# Nanobody substitutions against an enoyl-CoA hydratase-related protein

Target, an enoyl-CoA hydratase-related protein from Actinomycetes (possibly one domain): MPTLTKDSTVWTLDLGSDENRFHPEWLEQTDALLDEIADSTEPAVLVTAGSGKFFSNGLDLEWLGANGDRLGWYVDRIHALFAKVLTLPVPTVAAVNGHAFGGGAMLAMAHDFRVMREDRGFFCFPRSTSTSRSPPGCPP

Starting nanobody, numbered sequentially like the target: QVQLQESGGGLVQAGGSLRLSCAASGSITNMDITGWYRQAPGKQREFVAISADDEMYYAGSVKGRFTISRDNAKNTVYLQMNSLEPEDTAVYYCNVLSRGTQYWGQGTQVTVSA

Predicted structure:
Amino acid sequence: MPTLTKDSTVWTLDLGSDENRFHPEWLEQTDALLDEIADSTEPAVLVTAGSGKFFSNGLDLEWLGANGDRLGWYVDRIHALFAKVLTLPVPTVAAVNGHAFGGGAMLAMAHDFRVMREDRGFFCFPRSTSTSRSPPGCPP
Amino acid sequence: QVQLQESGGGLVQAGGSLRLSCAASGSITNMDITGWYRQAPGKQREFVAISADDEMYYAGSVKGRFTISRDNAKNTVYLQMNSLEPEDTAVYYCNVLSRGTQYWGQGTQVTVSA
């Protein structure tokens, strides 16, 4: 579950220590923490990172499978999250501590800046064409 | 108007294989999320497989036997079903989310005989 730490002008949004997938509860908590940042009048820079092996793996496929009639609602919630990050009134940095897949990579792209660890931090986007024969995944 | 059309169902003996196809109409221009569900007589519809962002997730009862895939050029979703068991007997439905709109197919019958 995400947490927010405030240290002077550097505010850190910790996405969590697991795959940091977009479960609706995770989305709700993240949304509330972003509102704290948006409502602040203090000078700040937001740094977003995961605390484990992943930045975020994006969509929660287990939840989606169990909730097959709610796909549109779910995607709308995720788009709202990206829009909120994009429009925050402070500079934002995605500190990509590990793997970022699909929607997780898109979350990083919603930040103003991105920094990556040299030995970790891979982006993996869905294939955009139907004719691709390349296996899914990211290079190391 | 026809949105999703499943095919490839039928009668097969236990241990056999089938490949289901789900052809999306040309008006469905993106398949953001794709999935398969099934309903046996007298039972609730249950999850089989789902794919988004080139990732796949499977129900425990089918993992290792079934594979979801897609061909975006043909606008088609597939379910490869191997090592079929009588308990896999059901009507199989495809499910697609495209540009905020969710579509369900009409279903195709799969019958696995002992």

Every structure and binding outcome here is computed, not measured.

## Isoleucine 50 to phenylalanine, alanine 52 to isoleucine, leucine 97 to methionine

How do these CDR2 and CDR3 substitutions compare with the starting design, the first incumbent?

Result: The variant is predicted to bind far more weakly, with no reliable placement. Binder Ile50 originally rests against target Leu61, Leu64 and Gly65, Ala52 grazes Leu59 and Leu61, and Leu97 meets Leu71 and Val75. Extra bulk may crowd this hydrophobic surface.

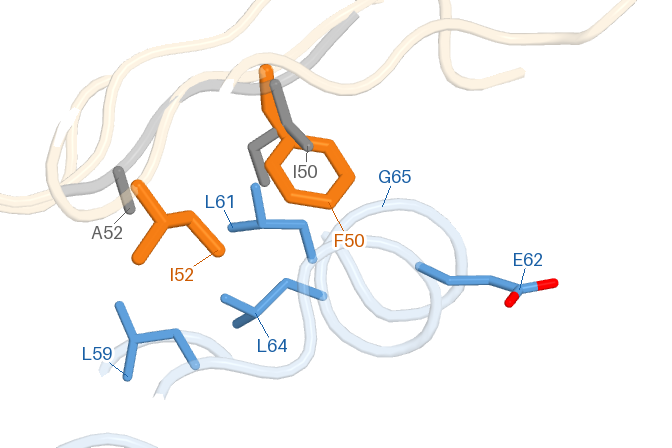
Isoleucine 50 to phenylalanine and alanine 52 to isoleucine, overlaid on the incumbent's pose near target Leu61 and Leu64 (old side chains gray, new orange, target blue). Here and below, any dashes link polar atoms that lie close in one sampled model; the description keeps to bonds found in a majority of the models.

## Aspartate 53 to isoleucine, glutamate 55 to aspartate, glutamine 102 to asparagine

What follows from one hydrophobic and two shorter side chains?

Result: Predicted binding is severely impaired, and no dependable pose emerges. In the incumbent, Asp53 touches target Pro126, Glu55 pairs with target Arg21, and CDR3's Gln102 hydrogen-bonds to the target backbone at Gly68 and Leu71. Asparagine may fall short of that backbone.

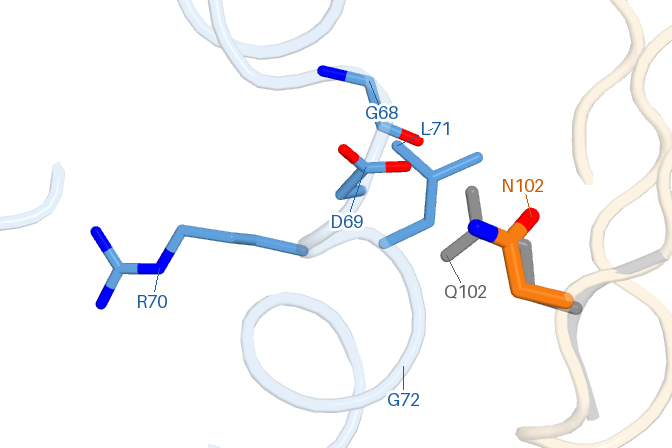
Glutamine 102 to asparagine, overlaid on the incumbent's pose near target Gly68 and Leu71.

## Isoleucine 50 to threonine, glutamate 55 to methionine, asparagine 95 to arginine

How does redistributing polarity across CDR2 and CDR3 fare?

Result: This is a much poorer predicted binder, without a trustworthy pose. Threonine offers the target's leucines less hydrophobic surface, methionine cannot form a salt bridge, and bulky arginine replaces a residue skimming target Gly68 and Leu71. Any could be responsible.

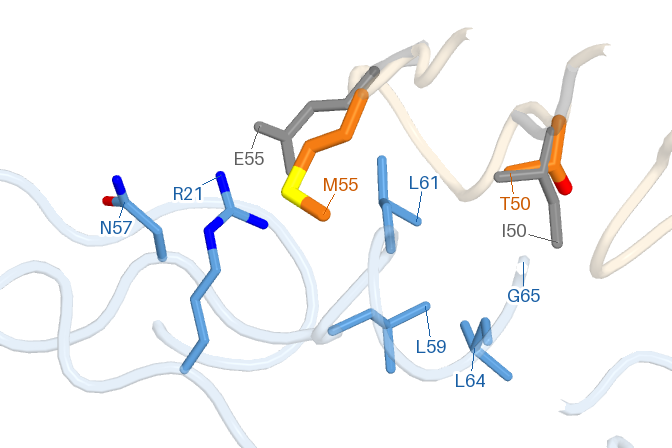
Glutamate 55 to methionine and isoleucine 50 to threonine, overlaid on the incumbent's pose near target Arg21 and Leu61.

## Alanine 52 to histidine, aspartate 54 to glycine

What happens when CDR2 gains a ring and loses a charge?

Result: The pair is predicted to impair binding. His52 settles against target Leu59, but Gly54 gives up aspartate's salt bridge to target Arg127, and binder Ile33 loses target Leu64. These losses may outweigh the gain.

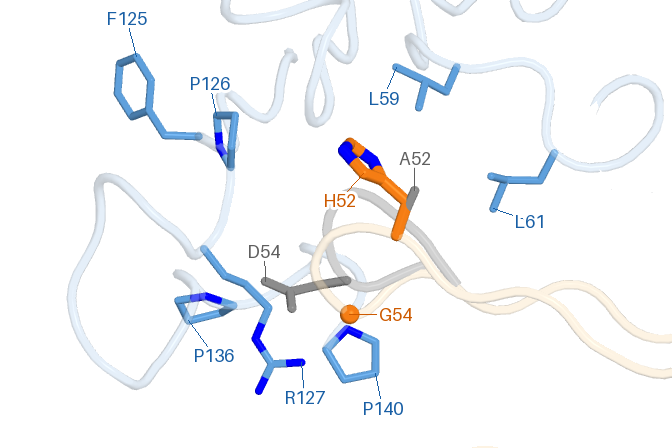
Aspartate 54 to glycine and alanine 52 to histidine near target Arg127 and Leu59.

## Asparagine 95 to aspartate, leucine 97 to phenylalanine, glycine 100 to histidine

What do three CDR3 substitutions do?

Result: Predicted binding is about unchanged, so the incumbent stays. Phe97 covers target Gly72 as well as Leu71 and Val75, while Asp95 and His100 make only glancing contact. Losses elsewhere, including binder Tyr37's hydrogen bond to target Gly65, may offset the added coverage.

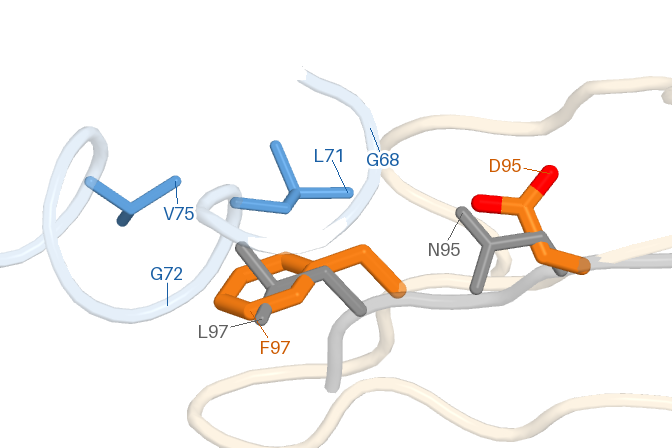
Leucine 97 to phenylalanine and asparagine 95 to aspartate near target Leu71 and Val75.

## Isoleucine 33 to tryptophan, isoleucine 50 to tyrosine, tyrosine 57 to phenylalanine

How does the target receive these aromatics in CDR1 and CDR2?

Result: Much weaker binding is predicted, with no settled pose. The binder's two isoleucines share target Leu64, where large rings may not fit together. Phenylalanine also removes the hydroxyl of Tyr57, which lies against target Leu61 and Glu62.

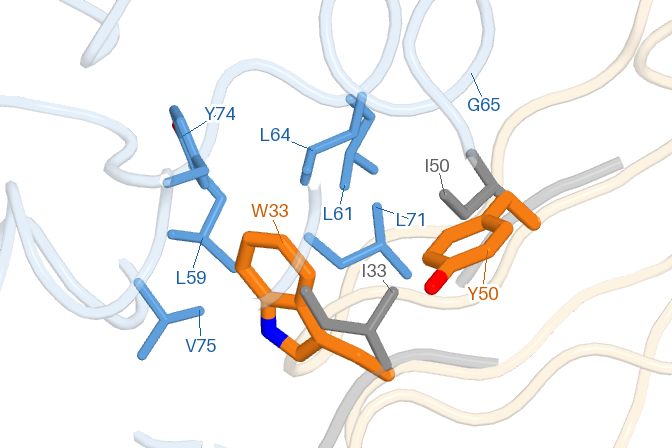
Isoleucine 33 to tryptophan and isoleucine 50 to tyrosine, overlaid on the incumbent's pose near target Leu64 and Leu71.

## Glutamate 55 to aspartate, tyrosine 57 to serine

What comes of shortening two CDR2 side chains?

Result: The variant is predicted to bind far more weakly. Asp55 keeps the salt bridge to target Arg21, but Ser57 retains only target Leu61, losing Glu62. The pose shifts, breaking binder Arg45's salt bridge to target Asp69 and binder Gln102's hydrogen bond to target Leu71.

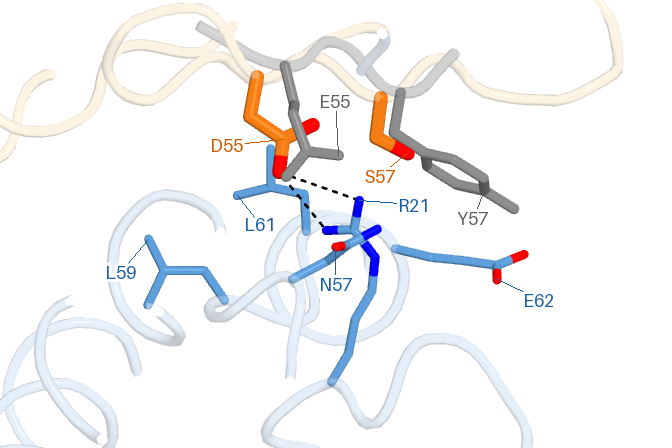
Glutamate 55 to aspartate and tyrosine 57 to serine near target Arg21, Leu61 and Glu62.

## Tyrosine 57 to phenylalanine, glycine 100 to proline

What if CDR2 loses a hydroxyl and CDR3 stiffens?

Result: The variant is a poorer predicted binder. In a shifted pose, Phe57 moves to target Leu59 and Gly102, while Pro100 makes no lasting contact. Binder Ile33 and Phe47 gain hydrophobic contacts, apparently too little to compensate for losses that include the Tyr37 hydrogen bond and Arg45 salt bridge.

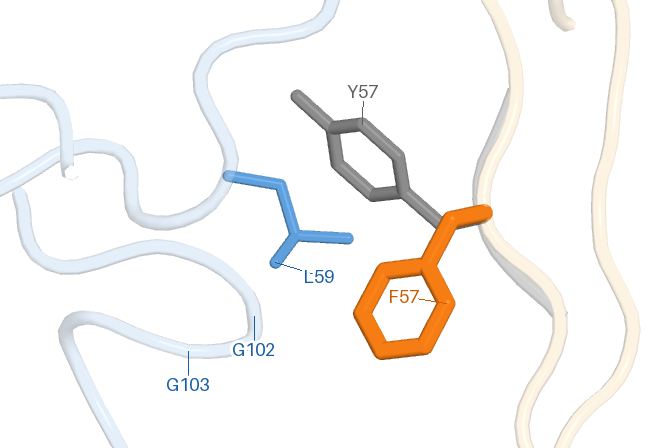
Tyrosine 57 to phenylalanine near target Leu59 and Gly102, with the old binder overlaid on the new pose.

## Alanine 52 to histidine, tyrosine 57 to serine

How do these previously tried substitutions behave together?

Result: They are predicted to impair binding greatly. His52 contacts target Leu59 and Leu61, but Ser57 again loses target Glu62, and binder Arg45 and Trp104 lose their polar links to target Asp69. Both serine variants suffer distant losses, suggesting that a ring at 57 helps seat the binder.

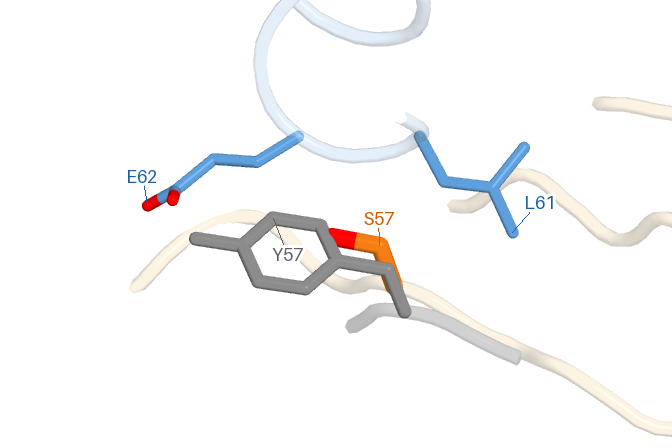
Tyrosine 57 to serine beside target Leu61 and Glu62.

## Isoleucine 33 to valine, isoleucine 50 to tyrosine, tyrosine 57 to histidine

What if position 33 shrinks while 50 grows and 57 changes rings?

Result: Predicted binding is far weaker, and placement is uncertain. Every replacement of binder Ile50 has accompanied this outcome, suggesting a close fit against the target's leucines, though none was tested alone.

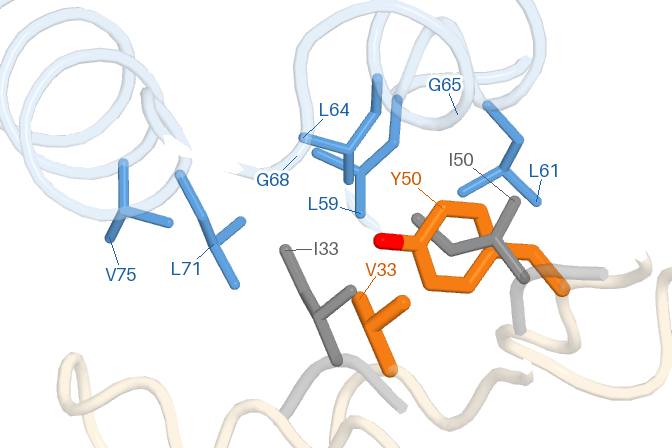
Isoleucine 50 to tyrosine and isoleucine 33 to valine near target Leu61, Leu64 and Leu71.

## Tyrosine 57 to glutamate, leucine 97 to proline

What do a CDR2 acid and a CDR3 proline bring?

Result: This much poorer predicted binder finds no convincing pose. Glu57 might repel target Glu62, while Pro97 could distort the loop facing target Leu71 and Val75.

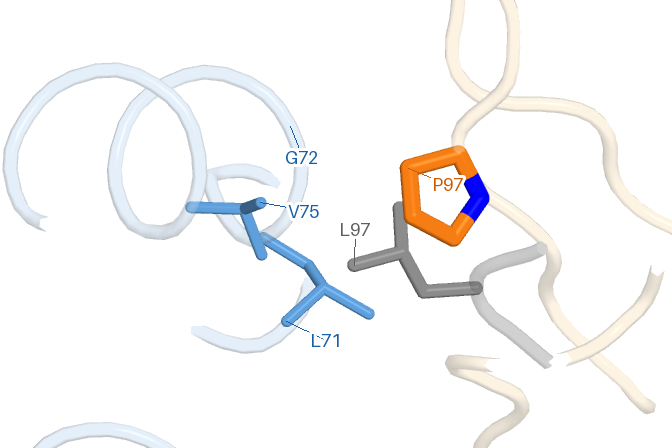
Leucine 97 to proline near target Leu71, Gly72 and Val75.

## Glutamate 55 to glutamine, tyrosine 57 to histidine

How does CDR2 fare with an amide and a smaller ring?

Result: The variant is predicted to bind more tightly and becomes the incumbent, carrying both substitutions forward. Gln55 trades the salt bridge and its contact with target Leu61 for hydrogen bonds to target Arg21 and the Asn57 backbone. Binder His57 preserves contact with target Leu61 and Glu62, plausibly suiting that half-hydrophobic, half-charged patch. Neither substitution can be credited alone.

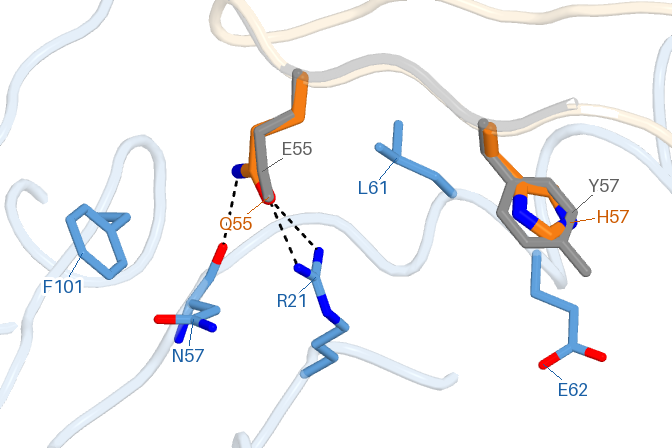
Glutamate 55 to glutamine and tyrosine 57 to histidine near target Arg21, Asn57, Leu61 and Glu62.

## Aspartate 53 to leucine, asparagine 95 to threonine, leucine 97 to glycine

What happens when CDR2 gains a leucine and CDR3 loses one?

Result: Together these are predicted to improve binding, and all three enter the new incumbent. Leu53 keeps target Leu59 and Pro126, exchanging aspartate's Gly102 contact and Gly103 hydrogen bond for hydrophobic contact with Met106. Thr95 and Gly97 only brush the target, and binder Gln55 loses target Arg21.

In CDR1, Asn30 gains a hydrogen bond to target Ser128, and Met31 reaches target Ile78 and His79. Trimming position 97 may let this loop approach, though no variant isolates that effect.

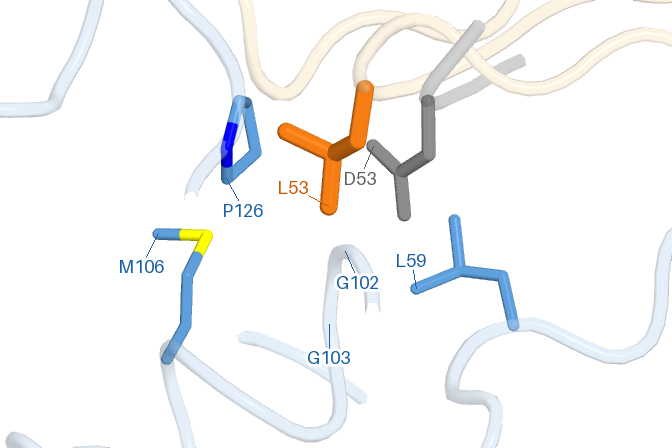
Aspartate 53 to leucine near target Leu59, Met106 and Pro126.

## Asparagine 30 to threonine, glycine 100 to arginine

What do a CDR1 hydroxyl and a CDR3 positive charge contribute?

Result: Predicted binding is essentially level, and the incumbent stands. Arg100 keeps the backbone hydrogen bond to target Gly72 and forms a salt bridge with target Asp76, replacing a backbone bond there. Thr30 touches target Thr129 but forfeits the Ser128 hydrogen bond, so the effects may cancel.

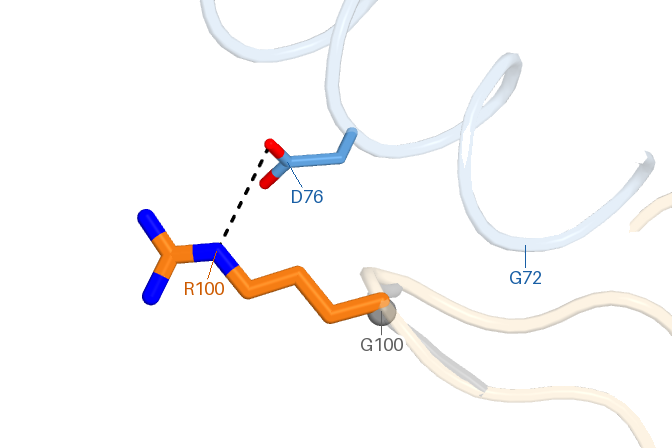
Glycine 100 to arginine near target Gly72 and Asp76.

## Leucine 53 to alanine, aspartate 54 to leucine, serine 98 to valine

What if CDR2's leucine moves along one position and CDR3 gains a valine?

Result: The variant is a comparable predicted binder and is not adopted. Ala53 keeps only target Leu59, while Leu54 adds target Phe125 but loses a hydrogen bond to the Arg127 backbone. Val98 remains peripheral. Binder Gln55 gains contacts as Asn30 loses its hydrogen bond, suggesting an even trade.

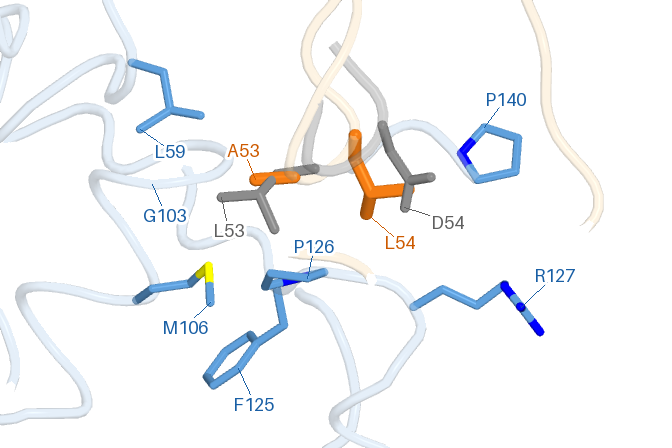
Leucine 53 to alanine and aspartate 54 to leucine near target Leu59, Phe125 and Pro126.

## The final design and what the target favors

The best design carries Leu53, Gln55, His57, Thr95 and Gly97. It is predicted to bind far more tightly than the start, with a confidently modelled interface.

Final sequence: QVQLQESGGGLVQAGGSLRLSCAASGSITNMDITGWYRQAPGKQREFVAISALDQMHYAGSVKGRFTISRDNAKNTVYLQMNSLEPEDTAVYYCTVGSRGTQYWGQGTQVTVSA

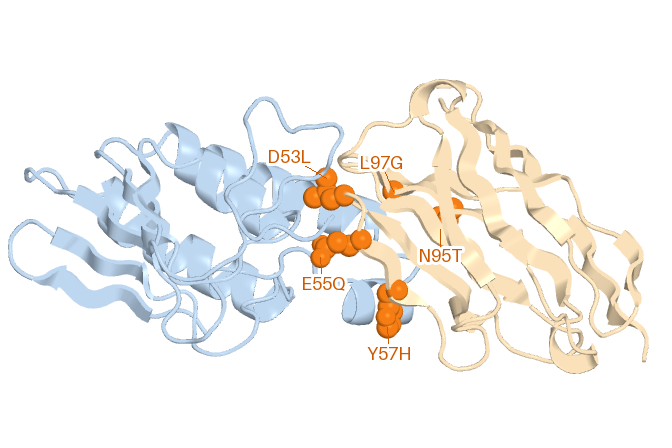
The final complex, target pale blue and binder pale orange, with substituted side chains as orange spheres.

The predictions favor aliphatic side chains at binder positions 31, 33 and 50, covering the target's helical surface around Leu61, Leu64, Leu71, Val75 and Ile78. Leu53 extends this coverage to target Met106, although alanine is tolerated there alongside Leu54.

Around that core, they favor an amide at binder position 55 together with histidine at 57, and they allow glycine at 97. Polar anchors worth keeping are binder Tyr37 and Gln102, bonded to the target backbone, and binder Arg45, paired with target Asp69.

They disfavor variants that replace Ile33 or Ile50, put serine, glutamate or phenylalanine at 57, or introduce proline at 97 or 100. All were tested in combination, so each individual warning is an inference.